The surface that this nanobody covers on its target, a pyocin immunity protein from Vibrionaceae, is made mostly of β-strands, bordered by loops. It mixes acidic and basic side chains with exposed aromatic and aliphatic ones.

Target sequence: MNYLDFIGCTYQDLVKNPKFAALITGNVPSTMDGYTEEFYIRTFDNGLEFQFDANSSVLKLIVATNPNFFMGDLKNISSKELVHQMMGKPVESMLEKKVPVLGVVGAWDKYKSVNGHAIQVLYEVGSAKVKSVFYR

Starting nanobody sequence: ELQLVESGGGLVQAGGSLTVSCAASGFTVSLSIMGWSRQAPGKERELVAYILVDGSTYYEDTVKGRFTISRDNAKNTLYLQMNSLKPEDTAMYYCARFNNIYPELLYWGQGTQVTVSG

Structure prediction before any mutation:
Amino acid sequence: MNYLDFIGCTYQDLVKNPKFAALITGNVPSTMDGYTEEFYIRTFDNGLEFQFDANSSVLKLIVATNPNFFMGDLKNISSKELVHQMMGKPVESMLEKKVPVLGVVGAWDKYKSVNGHAIQVLYEVGSAKVKSVFYR
Amino acid sequence: ELQLVESGGGLVQAGGSLTVSCAASGFTVSLSIMGWSRQAPGKERELVAYILVDGSTYYEDTVKGRFTISRDNAKNTLYLQMNSLKPEDTAMYYCARFNNIYPELLYWGQGTQVTVSG
Repeated sequence: MNYLDFIGCTYQDLVKNPKFAALITGNVPSTMDGYTEEFYIRTFDNGLEFQFDANSSVLKLIVATNPNFFMGDLKNISSKELVHQMMGKPVESMLEKKVPVLGVVGAWDKYKSVNGHAIQVLYEVGSAKVKSVFYR
Repeated sequence: ELQLVESGGGLVQAGGSLTVSCAASGFTVSLSIMGWSRQAPGKERELVAYILVDGSTYYEDTVKGRFTISRDNAKNTLYLQMNSLKPEDTAMYYCARFNNIYPELLYWGQGTQVTVSG
């Protein structure tokens, strides 16, 4: 299932979409304390998260944490070696870095889809295991 | 639509000073974690300074004491004042906005070139 078509839609429109409604299964939006420019909603199993701009209610970001929700060539891919085999050379990368107060930020690789979406593969701290994939 | 437009780069002699600016639109600078990164040719991009929503600032060790990050909330603009510039500060400087939930996810502009000669 291609969830990328939800990017750019408003929360109000998406809750009327049967595919989206089935994914969120009655969950309600949440915010992080002190950070009010975004709100988010997750699937029941927490494997997929949708992050919306609080002012416009537009979906800006999809976060996949379960490899079953990774899309296209990344589906069920969980290692950096396999990511590079399937996606090729990243357009940009960053090594793992300690950032004061923010903690240790994992390494990542960035790709661009043929449809223009940015794809960012985040790796676990201290390993080459895929932690999450960001779509925007 | 989120946009970050850097300006103010240029050629500066070693020991000199320069301020780069980042005009932001589509979001509120004072409600975001903002930063400056840089990338020298053939090197990885590095975060050199950032400012939290509460105004606390943090700097990479190689620029601490020489660089100052600041913001002007009325203009929705981020600044980096760079003093005592060295040739190793030569890089493309990018304004960055952190996603407040996932700090690994950065939004950045096109950058402004800073070149330190001598």

Every interface here is a computer model, and every effect on binding is predicted from those models, not measured. Residues are numbered sequentially along each chain, not by an antibody scheme. Each variant is compared with the current lead, initially the starting nanobody.

## Step 1: Y58V

The change is Y58V, in CDR2, and the predicted hold on the target is neither tighter nor looser. Tyr58 rests against the target's Pro100 and Val101, while valine reaches only Pro100. The ring's extra reach seems to matter little. The current lead keeps tyrosine.

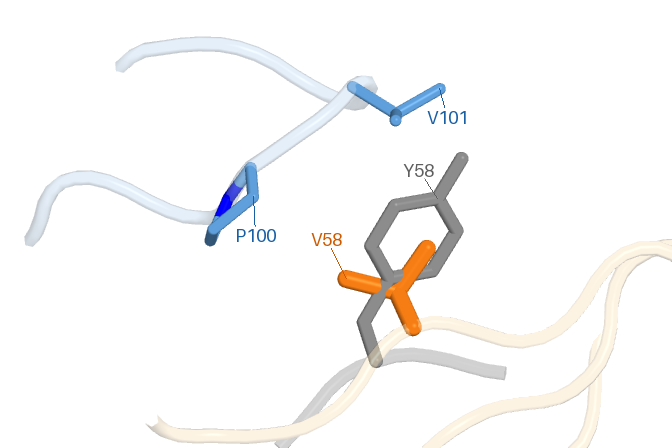
Y58V beside target Pro100 and Val101, with the old side chain gray, the new one orange and target residues blue. The close-ups each come from a single predicted structure, whose polar contacts are dashed; the description keeps to bonds found in a majority of the models.

## Step 2: N99Y

Engineered into the current lead, N99Y loosens predicted binding. Asn99, in CDR3, hydrogen-bonds to the target's Gln51, whereas tyrosine cannot be placed reliably. The ring may be too bulky here, and asparagine stays.

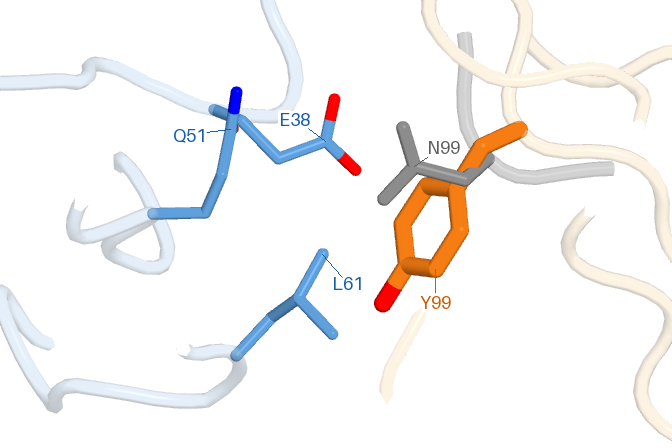
N99Y with target Glu38, Gln51 and Leu61.

## Step 3: L52N

The computed summary for L52N is a neutral change. Leu52, in CDR2, only grazes the target's Val101, and asparagine brushes Val101 and Tyr35 just as lightly, as suits a peripheral position. The binder's Glu104 gains a backbone hydrogen bond to target Trp108 without evident benefit. The mutation is not kept.

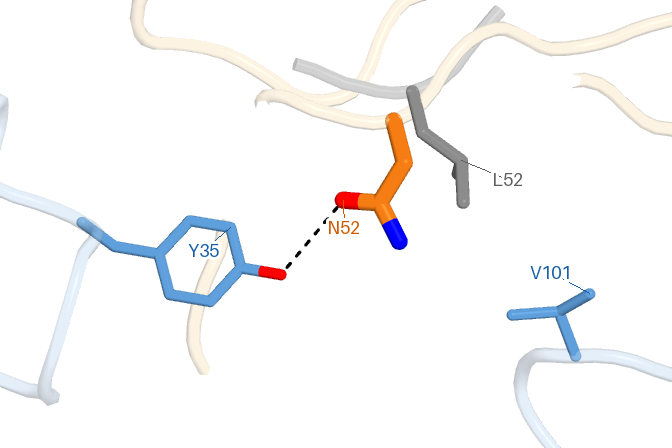
L52N with target Tyr35 and Val101.

## Step 4: I33W and E104H

In the presence of I33W and E104H, modelled binding appears diminished. Ile33 in CDR1 lies against the target's Tyr35. Glu104 in CDR3 contacts target Val105 and Leu122, and its backbone hydrogen-bonds to Gln120. Neither new ring has a dependable placement, and their effects cannot be separated. Both are dropped.

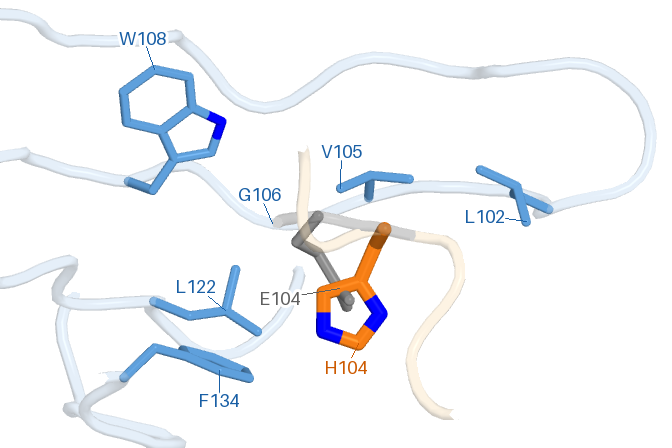
E104H with target Val105, Trp108, Leu122 and their neighbours.

## Step 5: L31R

Applied to the current lead, L31R is predicted to be binding-neutral. Leu31 in CDR1 leans on the target's Glu37. Arginine keeps that contact, adds a salt bridge to it, and hydrogen-bonds to target Thr36 and Asn55. Such bonds may only repay the cost of shedding water and immobilizing a flexible side chain. Leucine remains.

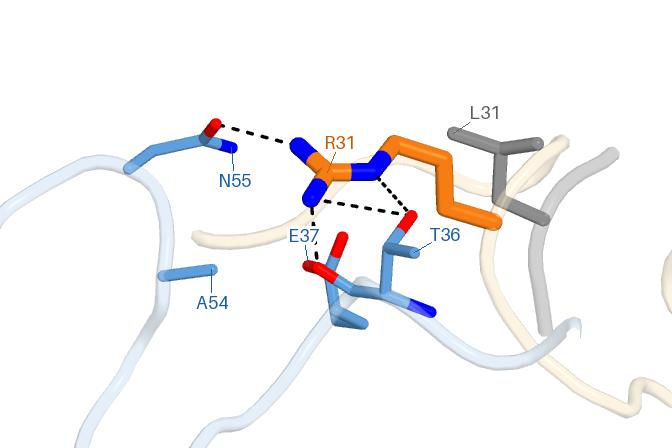
L31R with target Thr36, Glu37, Ala54 and Asn55.

## Step 6: Y102Q and Y107R

For Y102Q with Y107R, both in CDR3, the predicted consequence is that binding worsens. Tyr102 lies against the target's Glu49, Val63 and Phe134 and hydrogen-bonds to Glu49, while Tyr107 rests on target Arg136. Both replacements have uncertain positions. Lost aromatic packing or repulsion from Arg136 could be responsible, and both tyrosines stay.

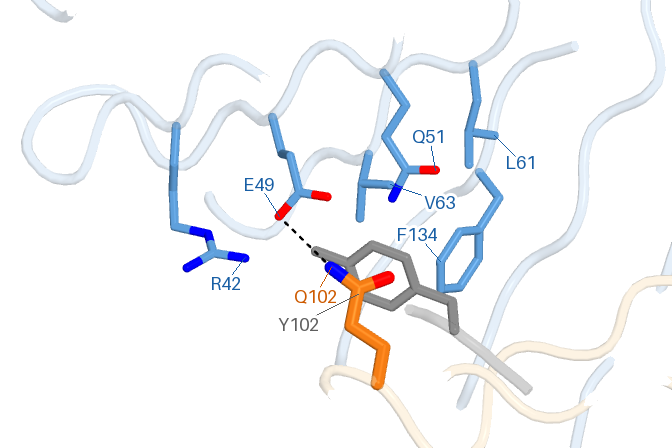
Y102Q among target residues including Glu49, Val63 and Phe134.

## Step 7: N100S

The change is N100S, in CDR3, and the predicted hold is much tighter. Like asparagine, serine contacts the target's Tyr35 and hydrogen-bonds to Glu38. Nearby, the binder's Pro103 now meets target Val105. A shorter side chain may let the loop settle more comfortably, though the contacts hardly explain so large a gain. This variant becomes the current lead.

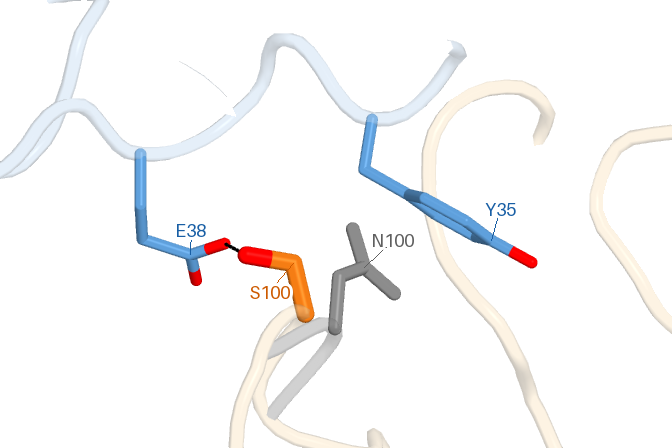
N100S with target Tyr35 and Glu38.

## Step 8: Y102R and L106G

Built into the current lead, Y102R and L106G greatly loosen predicted binding. Neither new CDR3 residue is placed with confidence. Arginine is probably a poor substitute for a ring against the target's hydrophobic Val63 and Phe134. Leu106 hydrogen-bonds to target Arg136 through its backbone, which glycine could also do, but added flexibility may unsettle the loop. The pair is discarded.

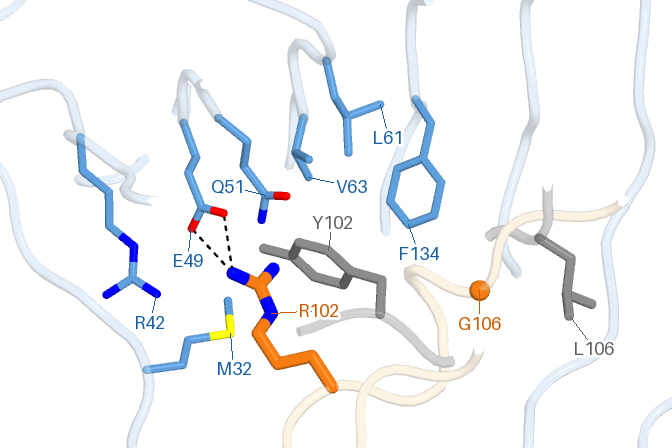
Y102R and L106G with target residues including Glu49, Val63 and Phe134.

## Step 9: L31R and N99H

L31R with N99H amounts to a predicted setback. Arg31 again forms a salt bridge with the target's Glu37, and His99 keeps the bond to target Gln51 while adding contact with Leu61. However, the binder's Ile33, Tyr50 and Pro103 lose their contacts with target Tyr35, Leu102 and Val105, respectively. Since L31R was neutral before, suspicion falls on the larger residue at 99, although histidine is not tested alone. Neither is kept.

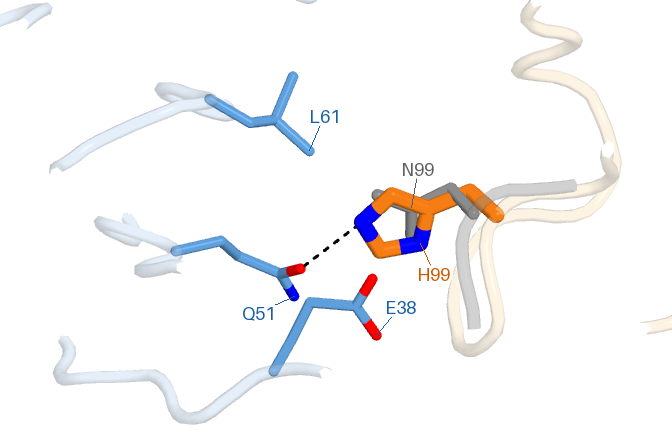
N99H with target Glu38, Gln51 and Leu61.

## Step 10: R97H

With R97H present, modelled binding appears sharply diminished. In the current lead, Arg97 of CDR3 forms a salt bridge with the target's Glu38. Histidine, shorter and mostly uncharged, merely skims neighbouring Glu37. Other contacts shift too: the binder's Ser32 gains a hydrogen bond to Glu37, while its Leu106 loses the one to target Arg136. The acidic patch seems to favor a long, positive side chain here, and arginine stays.

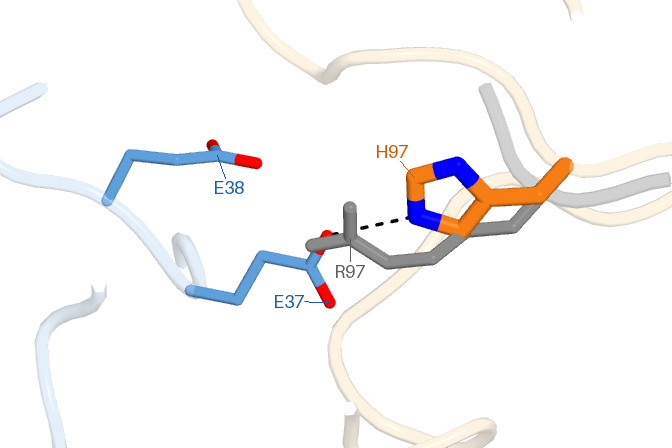
R97H with target Glu37 and Glu38.

## Step 11: E104R

Applied to the current lead, E104R is predicted to disfavor binding. Glu104 lies against the target's Val105, Trp108 and Leu122, with its backbone bonded to Gln120. Of these, arginine retains only Val105. It adds packing and a hydrogen bond at target Val104, but comes close to the target's Lys131. Lost contacts and like-charge repulsion plausibly outweigh the gains. Glutamate is retained.

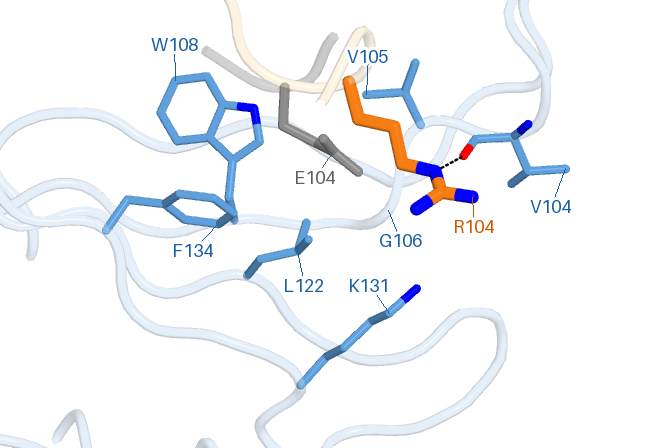
E104R with target residues including Val104, Val105, Leu122 and Lys131.

## Step 12: F98D and Y102L

For F98D with Y102L, the computed consequence is that binding worsens greatly. Both remove CDR3 rings: Phe98 from against the target's Leu102, and the binder's Tyr102 from its site at Glu49, Val63 and Phe134. The model leaves both replacements unresolved. Aspartate suits a hydrophobic partner poorly, and leucine has no hydroxyl to offer Glu49, so either could contribute. Both are dropped.

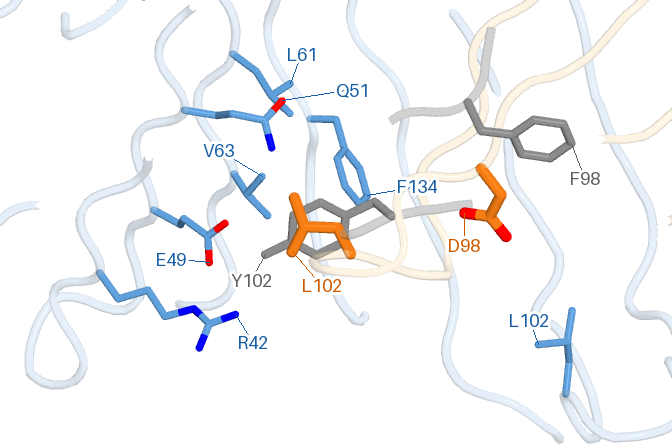
Y102L and F98D with target residues including Glu49, Val63, Leu102 and Phe134.

## Step 13: Y50K

The change is Y50K, in CDR2, and the predicted hold is much looser. Tyr50 nestles against the target's Val99 and Leu102 and hydrogen-bonds to the backbone of Pro100. Lysine finds no well-defined position, perhaps because a flexible, charged chain matches this nonpolar stretch badly. Tyrosine stays.

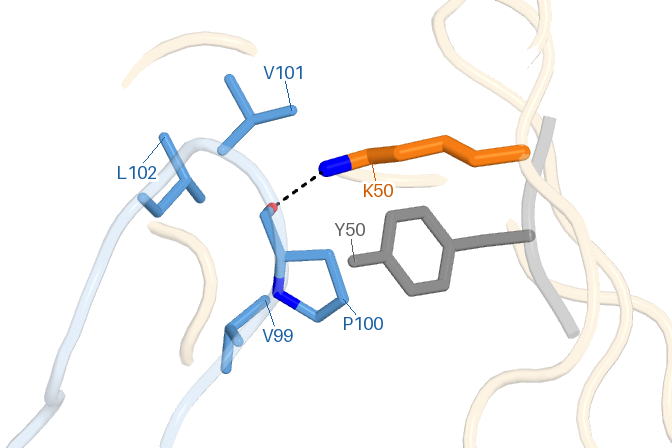
Y50K with target Val99, Pro100, Val101 and Leu102.

## Step 14: L105T

Engineered into the current lead, L105T loosens predicted binding by a wide margin. Leu105 in CDR3 covers the target's Leu61 and Phe134. Threonine, whose placement is uncertain, is probably too short and polar to do the same, and it is not kept.

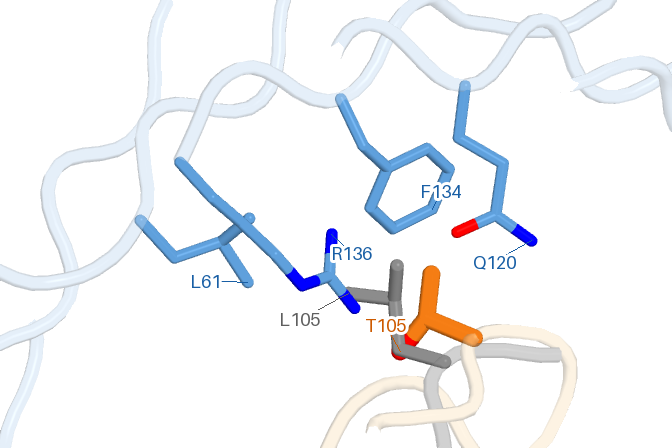
L105T with target Leu61, Gln120, Phe134 and Arg136.

## Step 15: S32Y

The computed summary for S32Y is an improvement. Ser32 in CDR1 scarcely reaches the target's Glu37. Tyrosine extends to lie against target Tyr35 and Glu38, hydrogen-bonding to the latter. The binder's Thr28 also gains a hydrogen bond to Glu37, although its Ile33 loses contact with Tyr35. The ring appears to fill underused space, and S32Y joins the current lead.

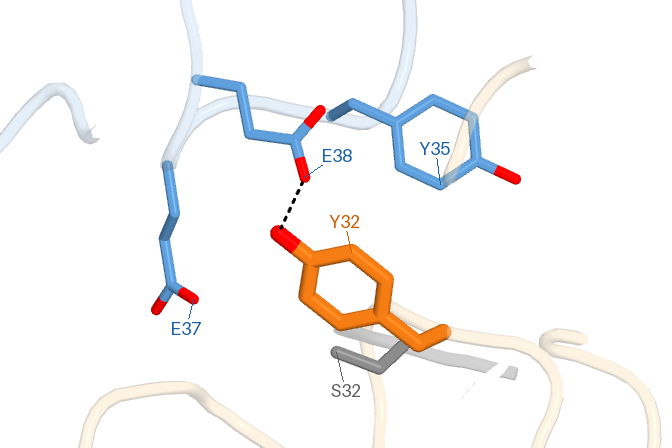
S32Y with target Tyr35, Glu37 and Glu38.

## Step 16: V53R and I101F

In the presence of V53R and I101F, modelled binding appears enhanced. Val53 in CDR2 has no consistent partner in the current lead, whereas arginine lies along the target's Gly34 and Tyr35 and hydrogen-bonds to the Gly34 backbone. In CDR3, Ile101 touches only target Met32, while phenylalanine also reaches Tyr40 and Arg42. Either extension, or both, could explain the gain, and both are carried forward.

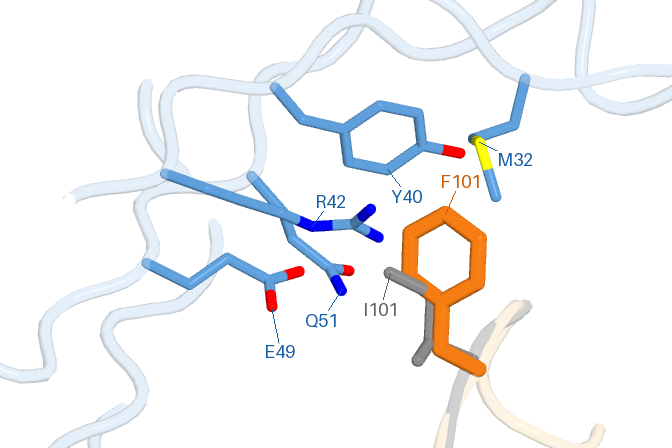
I101F with target residues including Met32, Tyr40 and Arg42.

## What the predictions favor

The best design overall carries S32Y, V53R, N100S and I101F, and is predicted to bind far better than the starting nanobody.

Its sequence: ELQLVESGGGLVQAGGSLTVSCAASGFTVSLYIMGWSRQAPGKERELVAYILRDGSTYYEDTVKGRFTISRDNAKNTLYLQMNSLKPEDTAMYYCARFNSFYPELLYWGQGTQVTVSG

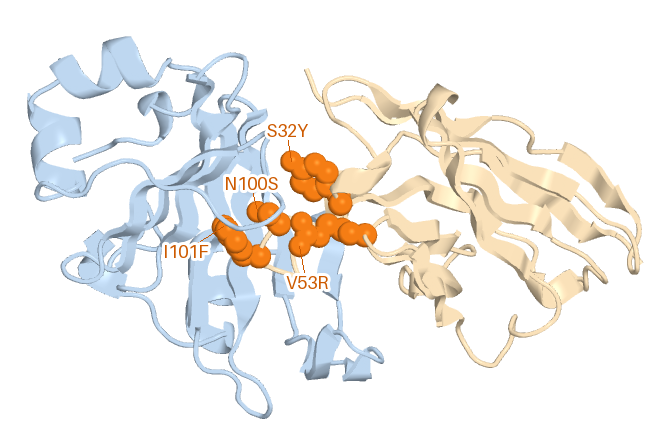
The final complex, with the target pale blue, the binder pale orange and side chains that differ from the start as orange spheres.

CDR3 carries most of the modelled interface. The predictions favor hydrophobic Leu105 over the target's Leu61 and Phe134, and small, polar Ser100 beside target Tyr35 and Glu38. They also prefer arginine to histidine at binder position 97, although its salt bridge is not among the final contacts. In CDR2, Tyr50 supplies both a ring and a hydrogen bond to the nonpolar stretch around target Pro100, and in CDR1, Tyr32 does likewise at target Tyr35 and Glu38.

Support for the binder's long Arg53 and aromatic Phe98, Phe101, Tyr102 and Tyr107 is less direct, since it comes only from paired mutations.

On the binder, the predictions argue against rings at 99, a positive charge at 104 near target Lys131, and polar or charged replacements for side chains that cover hydrophobic patches. Extra polar contacts alone, as at position 31, need not improve expected binding.